# Reshaping a minibinder against a pyridoxamine 5'-phosphate oxidase family protein

Here is our target, a pyridoxamine 5'-phosphate oxidase family protein from Candidatus Saccharibacteria, or possibly one domain of it: MNNFNSVRVGCLATTNADGSPRATPLHFALTDTQLVWLSSETAVHSQNISRDPRVSFTMWKSPTIALRIDGTARVASGDEARALTRAFREKLGNSPKLPGAFVYAVDRVK

And here is the 93-residue minibinder we start from: MRSIEELLAELRSVLESAGVEEAAEEERQFAERLYAFIREHKGSKNFKGEFSDFVDPISFPGLPPDDDAADKAISRILAELFDAAAELAKSLS

The predicted pose of the binder on its target:
Amino acid sequence: MNNFNSVRVGCLATTNADGSPRATPLHFALTDTQLVWLSSETAVHSQNISRDPRVSFTMWKSPTIALRIDGTARVASGDEARALTRAFREKLGNSPKLPGAFVYAVDRVK
Amino acid sequence: MRSIEELLAELRSVLESAGVEEAAEEERQFAERLYAFIREHKGSKNFKGEFSDFVDPISFPGLPPDDDAADKAISRILAELFDAAAELAKSLS
Repeated sequence: MNNFNSVRVGCLATTNADGSPRATPLHFALTDTQLVWLSSETAVHSQNISRDPRVSFTMWKSPTIALRIDGTARVASGDEARALTRAFREKLGNSPKLPGAFVYAVDRVK
Repeated sequence: MRSIEELLAELRSVLESAGVEEAAEEERQFAERLYAFIREHKGSKNFKGEFSDFVDPISFPGLPPDDDAADKAISRILAELFDAAAELAKSLS
């Protein structure tokens, strides 16, 4: 599996209420089993996920080295959220966010 | 409520104190994007959601990843900037 640790921003695709696509660049982290990002629940892409959790996430190093993760996004809680936050911060540091950010996760098949 | 200009000055000060060598240029570029955002989204029914999407990908090169104080200060500045930006957007609508 290609290592995307050096790639800090990918593109999240979500579906607007009218069915149109929305593409949002986001900082992200990858664990062995999950894609993770932190976002406010008020963000447009977060509102889209609340309505329709199906997402696609794309990242790439070059035109020929890319990864797409499709799945359903969910808000993590409890111990899982703490572990995913740690993974995010280990990769990205303390990236400033609006207060009240939630931890979003997409489970991936290893 | 502090003005956008006061908040941008504080952002620059936080970046400088955190050791960001190009803090003035980072603040200038952020300000340019912020005012463009306000012009583009004045009158939006979901200004808060658009602002959240706008700030989520923002980063400041050189900001130490483990500086909790800088992180918290910038987060508070961004929250206040939302209020100030929303007020300016209303006045332009």

Let's look at the site. The binder's third helix lies against the target's Arg22, a strand residue, and its stretch from Thr42 to His45. The binder's next loop and fourth helix meet a target loop running from Asn94 to Pro99. Every structure and verdict here comes from a prediction model, with no experiment behind it. We compare each mutant with the current lead, which at first is the starting design.

## Asp53 to Tyr

We swap the binder's Asp53 to Tyr, and computed binding goes down sharply. In the third helix, the aspartate forms a salt bridge with the target's Arg22 and hydrogen bonds to its His45 side chain and Val44 and His45 backbone. The mutant cannot be placed reliably, probably because a bulky, neutral ring cannot replace that compact charged group.

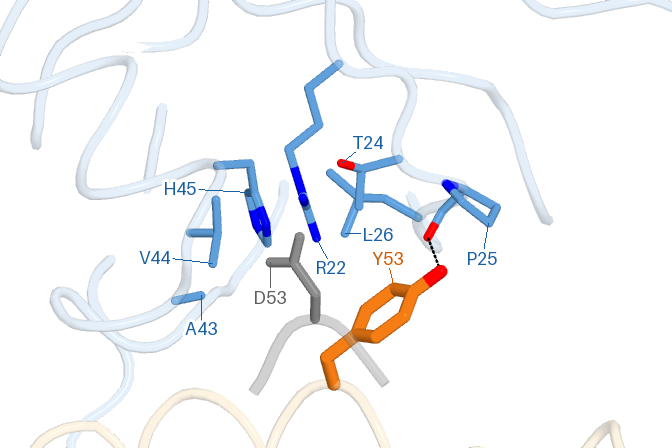
Asp53 to Tyr near the target's Arg22, Val44 and His45, with the old side chain gray, the new one orange and target residues blue. In every panel, a dashed line is a polar contact in that particular model; the text counts only contacts that most of the models share.

## Asn46 to Ser, Phe51 to Trp, Asp53 to Ile

Together, Asn46 to Ser, Phe51 to Trp and Asp53 to Ile are predicted to be very harmful. In the lead, Asn46 hydrogen bonds to the target's Gln47 and Phe51 rests on its Leu98; the mutant's position is uncertain. Losing the aspartate again is a likely cause, but we cannot separate the swaps.

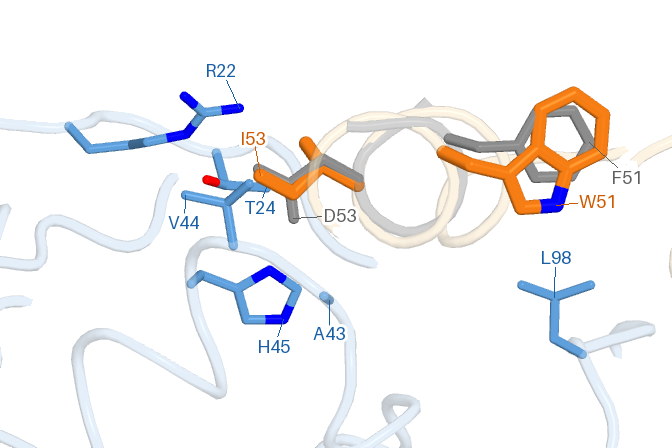
Asp53 to Ile and Phe51 to Trp, laid onto the earlier pose, near the target's Arg22, His45 and Leu98.

## Gly49 to Asn

With Gly49 to Asn, computed binding goes down. This third-helix glycine makes a backbone-to-backbone hydrogen bond with the target's Val44, and the mutant has no dependable placement. A side chain may disturb that close approach.

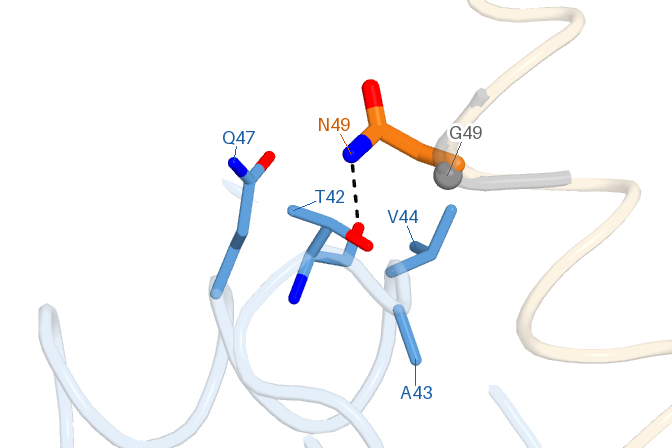
Gly49 to Asn beside the target's Thr42, Ala43, Val44 and Gln47.

## Lys48 to Arg

Lys48 to Arg is predicted to be helpful, and the mutant becomes the current lead. Both side chains are long and positive, and both lean from the third helix onto the target's Thr42. The contacts don't explain the gain.

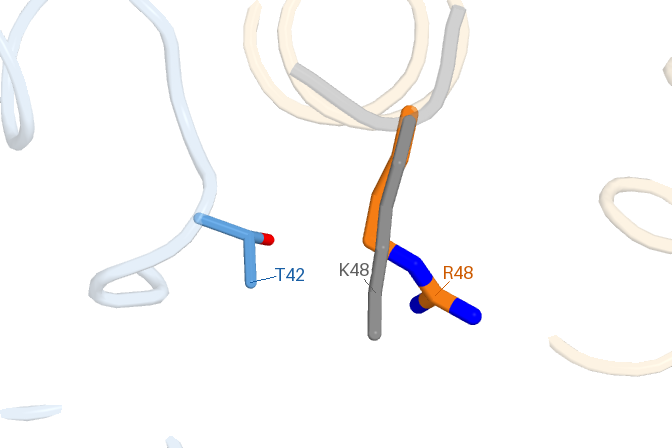
Lys48 to Arg beside the target's Thr42.

## Asn46 to Asp, Leu78 to Phe, Phe82 to Met

Now we combine Asn46 to Asp, Leu78 to Phe and Phe82 to Met. Computed binding goes up, and all three carry forward. In its loop, Asp46 keeps the hydrogen bond to the target's Gln47. On the fourth helix, Phe78 settles against the target's Pro96, which leucine only grazed, and Met82 brushes its Leu98, where phenylalanine made no lasting contact.

Meanwhile, the binder's Arg48 and Ser52 let go of the target's Thr42, and Phe51 loosens from its Leu98. Aromatic rings suit proline, but no single swap can take the credit.

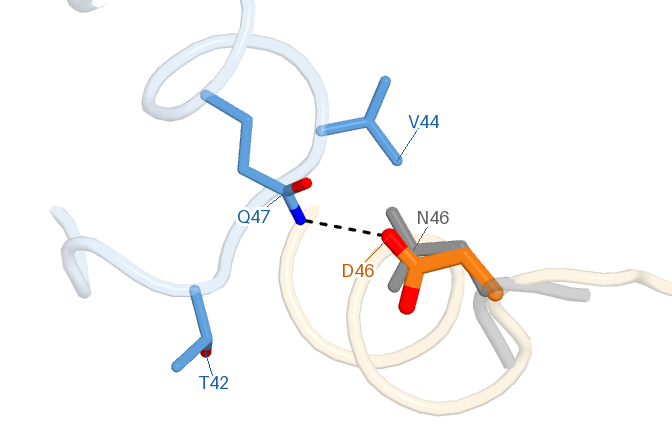
Asn46 to Asp near the target's Thr42, Val44 and Gln47.

## Phe51 to Asp

Phe51 to Asp sends computed binding far down. By now the phenylalanine only skims the target's Leu98, yet without it the model cannot settle on a complex. Perhaps the ring supports the binder's own fold, or a charge is unwelcome beside that leucine.

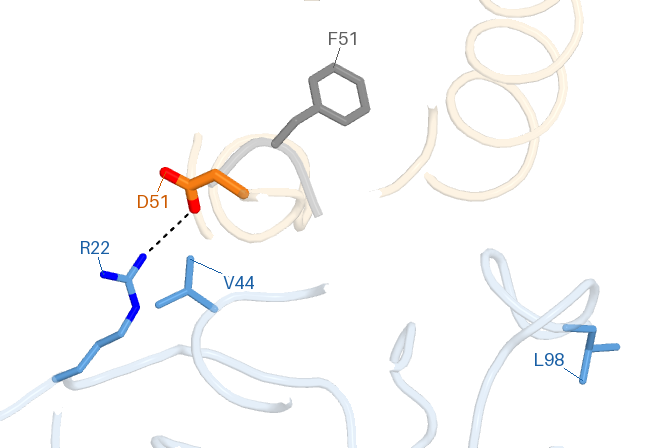
Phe51 to Asp with the target's Arg22, Val44 and Leu98.

## Asp66 to Leu

For Asp66 to Leu, in the binder's loop, the prediction is severe harm. Aspartate hardly reaches the target's Asn94, whereas Leu66 hydrogen bonds to it through the backbone and presses on the target's Pro96. The binder's Ser52 regains the target's Thr42, while Leu63 leaves its Pro96. These contacts don't account for so large a drop; the aspartate may help shape the loop.

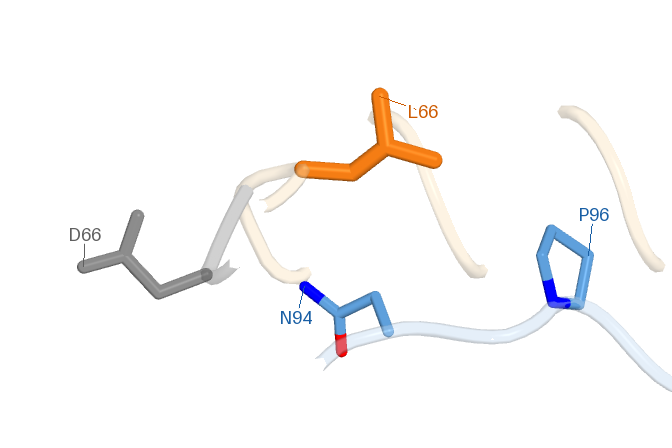
Asp66 to Leu, with the old binder laid onto the new pose, near the target's Asn94 and Pro96.

## Ala79 to Ser

Ala79 to Ser is predicted to be harmless, and the lead stays. Either small side chain sits against the target's Pro99, so this fourth-helix position seems to tolerate a hydroxyl.

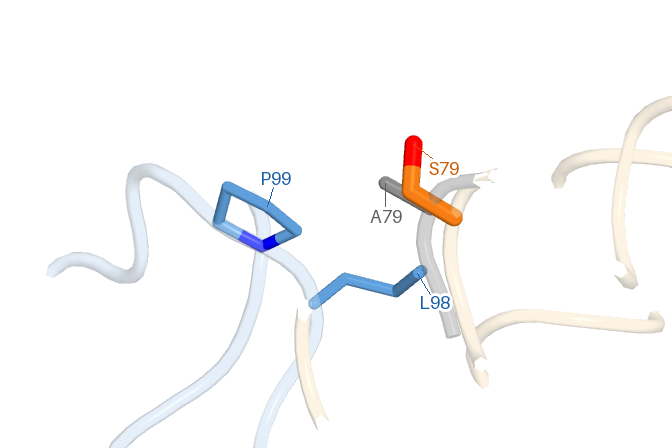
Ala79 to Ser beside the target's Leu98 and Pro99.

## Asp71 to Phe

Swapping Asp71 to Phe leaves computed binding about level. This fourth-helix aspartate pairs with the target's Arg89 and touches its Asn94. The ring gives up the salt bridge and spreads across the target's Asn94, Ser95 and Pro96, while the binder's Ser52 again bonds to the target's Thr42. None of this earns a new lead.

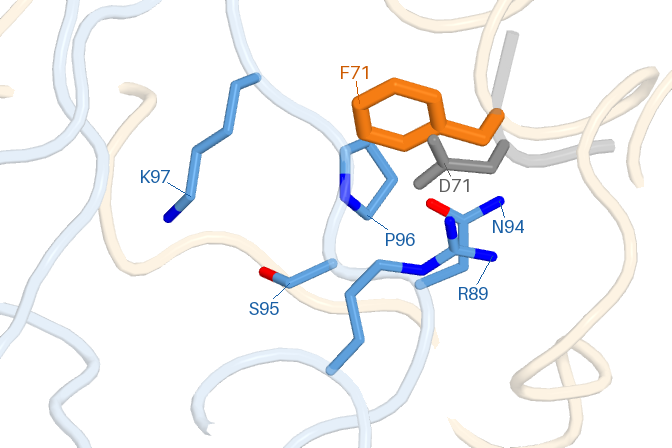
Asp71 to Phe near the target's Arg89, Asn94, Ser95 and Pro96.

## Ile74 to Val

Computed binding holds steady with Ile74 to Val. Valine still reaches the target's Pro96 from the fourth helix, so isoleucine's extra carbon looks dispensable. We keep the lead.

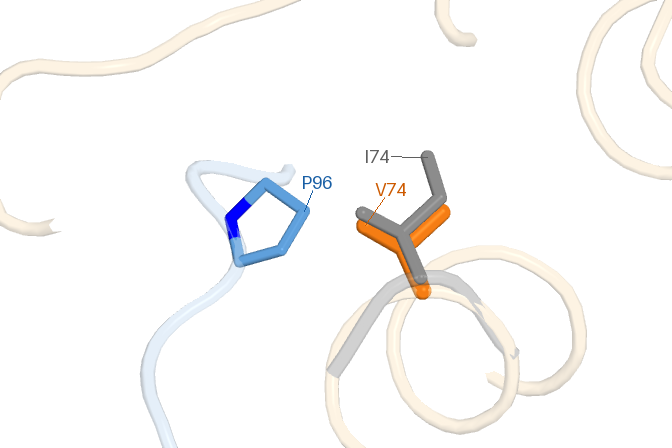
Ile74 to Val beside the target's Pro96.

## Asp71 to Ala

Asp71 to Ala is predicted to be harmless and is not carried forward. Alanine keeps contact with the target's Asn94 but cannot pair with its Arg89. Since both a ring and a methyl group serve here, that salt bridge probably contributes little.

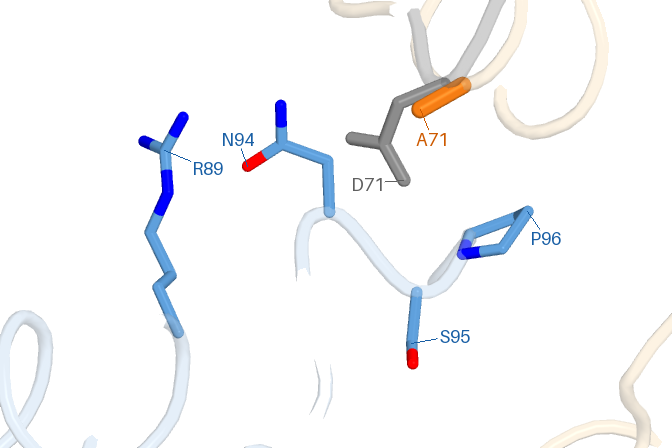
Asp71 to Ala near the target's Arg89 and Asn94.

## Ser52 to Gly

When we swap Ser52 to Gly, computed binding goes up, giving us a new lead. Serine rests on the target's Ala43; glycine only grazes its Ala43 and Leu98. But the binder's Asp53 now nestles against the target's His45, and Met82 against its Leu98. Removing the side chain may let the third helix seat more closely.

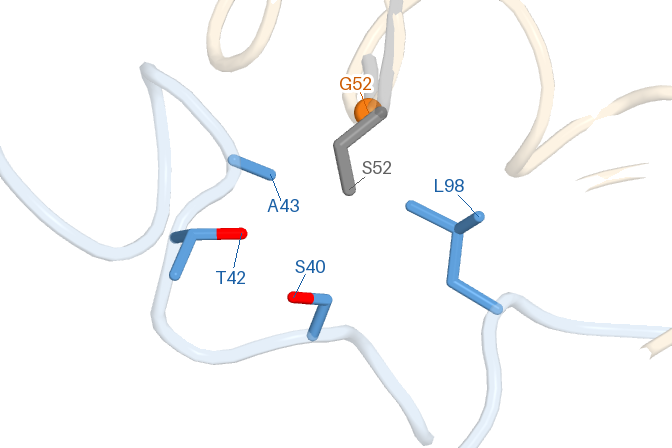
Ser52 to Gly near the target's Thr42, Ala43 and Leu98.

## Val55 to Tyr

Val55 to Tyr is predicted to be harmful. Valine, in the third helix, meets the target's Leu98. Tyrosine covers the target's Pro96 through Leu98 and hydrogen bonds to its Pro96 and Lys97 backbone, and the binder's Asp68 gains a bond to the target's Asn94.

But look at the neighbors. The binder's Asp56 loses its packing against the target's Ser39 and its backbone bond to the target's Lys97, and Leu63 comes off the target's Pro96. The ring seems to displace more useful contacts than it adds.

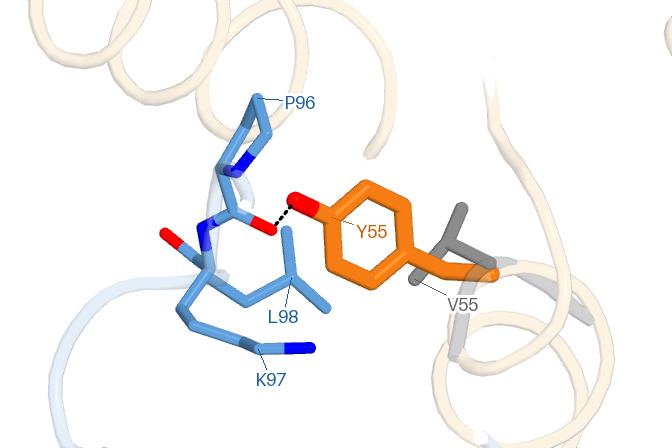
Val55 to Tyr against the target's Pro96, Lys97 and Leu98.

## Gly52 to Pro, Leu63 to Asn, Asp68 to Glu

Computed binding goes down steeply for Gly52 to Pro, Leu63 to Asn and Asp68 to Glu together. In the lead, Leu63 lies on the target's Pro96, while Gly52 and Asp68 make only glancing contacts. The mutant's placement is unreliable. Proline could distort the third helix, and asparagine removes a hydrophobic contact, but neither is tested alone.

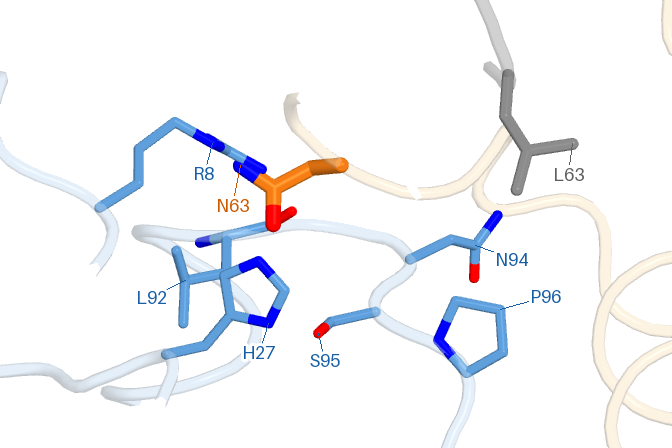
Leu63 to Asn, laid onto the earlier pose, near the target's Asn94, Ser95 and Pro96.

## Gly49 to Tyr

With Gly49 to Tyr, computed binding goes down. The backbone bond to the target's Val44 survives, and the ring lies along its Thr42, Ala43, Val44 and Gln47. The binder's Asp56, Leu63 and Asp71 also gain contacts, but Asp46 loses its hydrogen bond to the target's Gln47. Since asparagine also scores poorly here in prediction, this position seems to prefer no side chain.

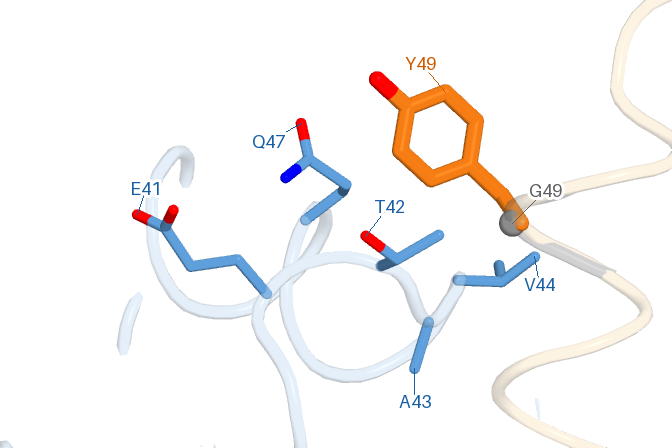
Gly49 to Tyr beside the target's Thr42, Ala43, Val44 and Gln47.

## Leu63 to Met

Leu63 to Met makes no real difference to computed binding, so the lead stands. The contact shifts from the target's Pro96 to its Asn94, suggesting that this loop position has some freedom.

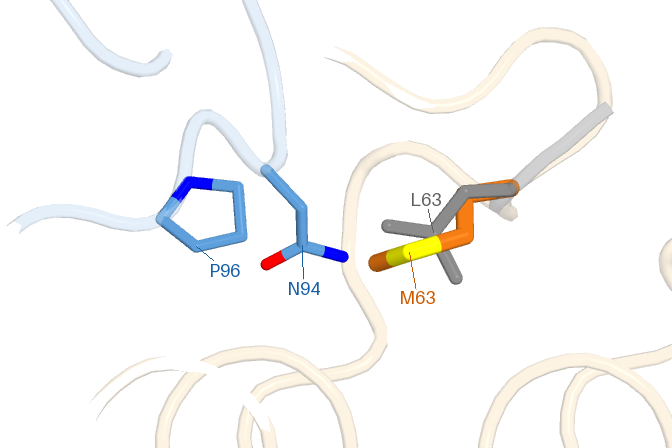
Leu63 to Met near the target's Asn94 and Pro96.

## Asp67 to Glu

We predict Asp67 to Glu to be harmless, and the lead is unchanged. Both loop residues bond to the target's Asn94 through their backbone, which may be why length matters little. The binder's Pro65 loses its backbone bond to that asparagine at no apparent cost.

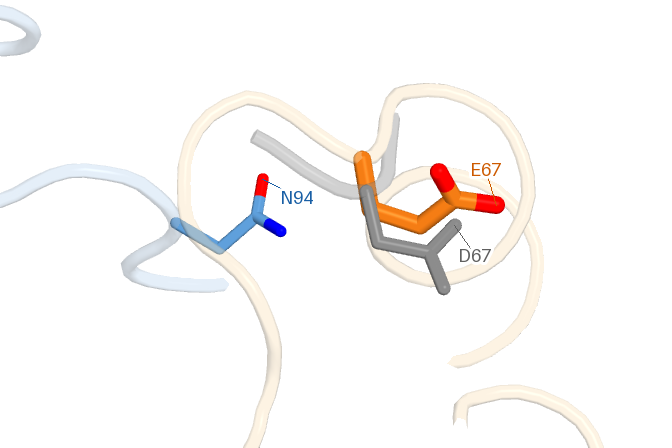
Asp67 to Glu beside the target's Asn94.

## Leu63 to Phe, Pro64 to Asn, Asp71 to Ser

Leu63 to Phe, Pro64 to Asn and Asp71 to Ser together leave computed binding roughly unchanged, and we keep the lead. Phe63 still covers the target's Pro96, while Asn64 loses proline's faint touch on its Asn94. Ser71 leaves the target's Pro96 but hydrogen bonds to its Asn94 backbone. The binder's Asp56, Asp67 and Met82 each shed a contact, so gains and losses may cancel.

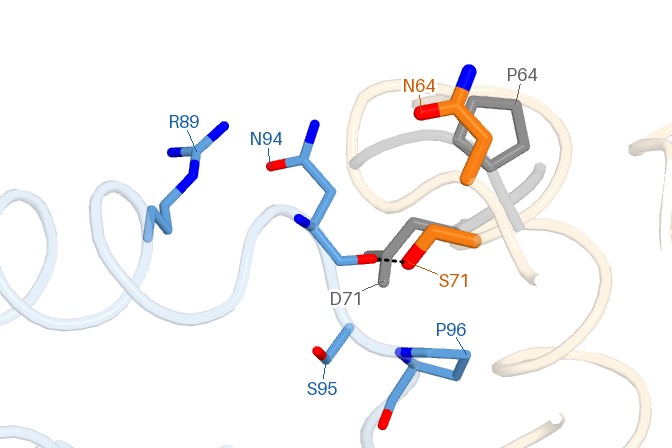
Asp71 to Ser and Pro64 to Asn near the target's Arg89, Asn94 and Pro96.

## Ser75 to Gly

Ser75 to Gly comes out as harmless in prediction, without displacing the lead. Serine hydrogen bonds from the fourth helix to the target's Lys97 backbone; glycine merely skims that loop. The binder's Asp71 gains bonds to the target's Arg89 and Ser95, perhaps compensating, and Leu63 shifts from the target's Pro96 to its Asn94.

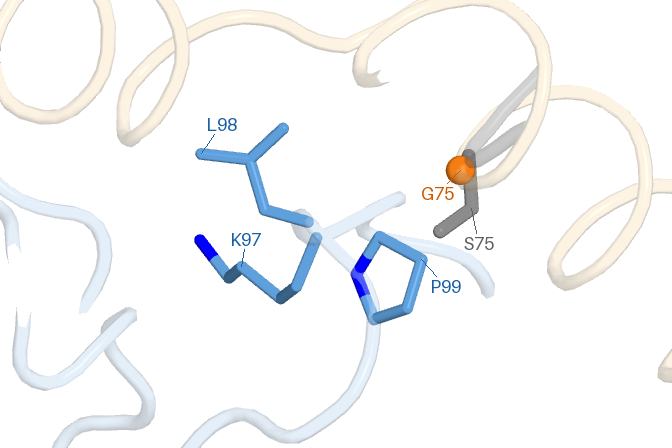
Ser75 to Gly near the target's Lys97, Leu98 and Pro99.

## What this target wants from a binder

Our best design carries Asn46 to Asp, Lys48 to Arg, Ser52 to Gly, Leu78 to Phe and Phe82 to Met. Its computed binding is far above the start, and its interface is confidently modelled.

Here is its sequence: MRSIEELLAELRSVLESAGVEEAAEEERQFAERLYAFIREHKGSKDFRGEFGDFVDPISFPGLPPDDDAADKAISRIFAELMDAAAELAKSLS

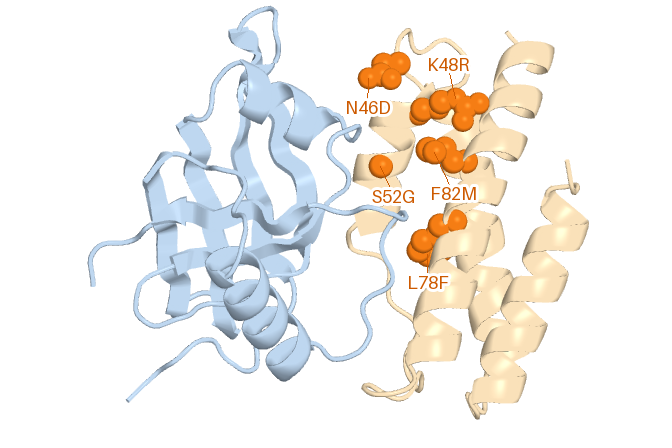
The final complex, with the target pale blue, the binder pale orange and the side chains that differ from the start as orange spheres.

So what do the predictions favor? First, a compact polar anchor on the third helix. The binder's Asp53 engages the target's Arg22, Thr24, Val44 and His45. Beside it, Glu50 also pairs with the target's Arg22, and Asp56 bonds to its Ser39 and His45, though neither is swapped here. Glycine is favored at binder positions 49 and 52, and arginine over lysine at 48.

Second, they favor hydrophobic cover for the target's loop: binder Leu63, Ile74 and Phe78 on its Pro96, and Val55 and Met82 on its Leu98. Binder positions 67, 71, 74, 75 and 79 accept the swaps tried, as does 63 with methionine.

Finally, the predictions discourage replacing the binder's Asp53, adding a side chain at 49, or putting aspartate at 51, tyrosine at 55 or leucine at 66. Extra contacts alone are a poor guide: this target appears to reward a close fit that leaves the neighboring interactions in place.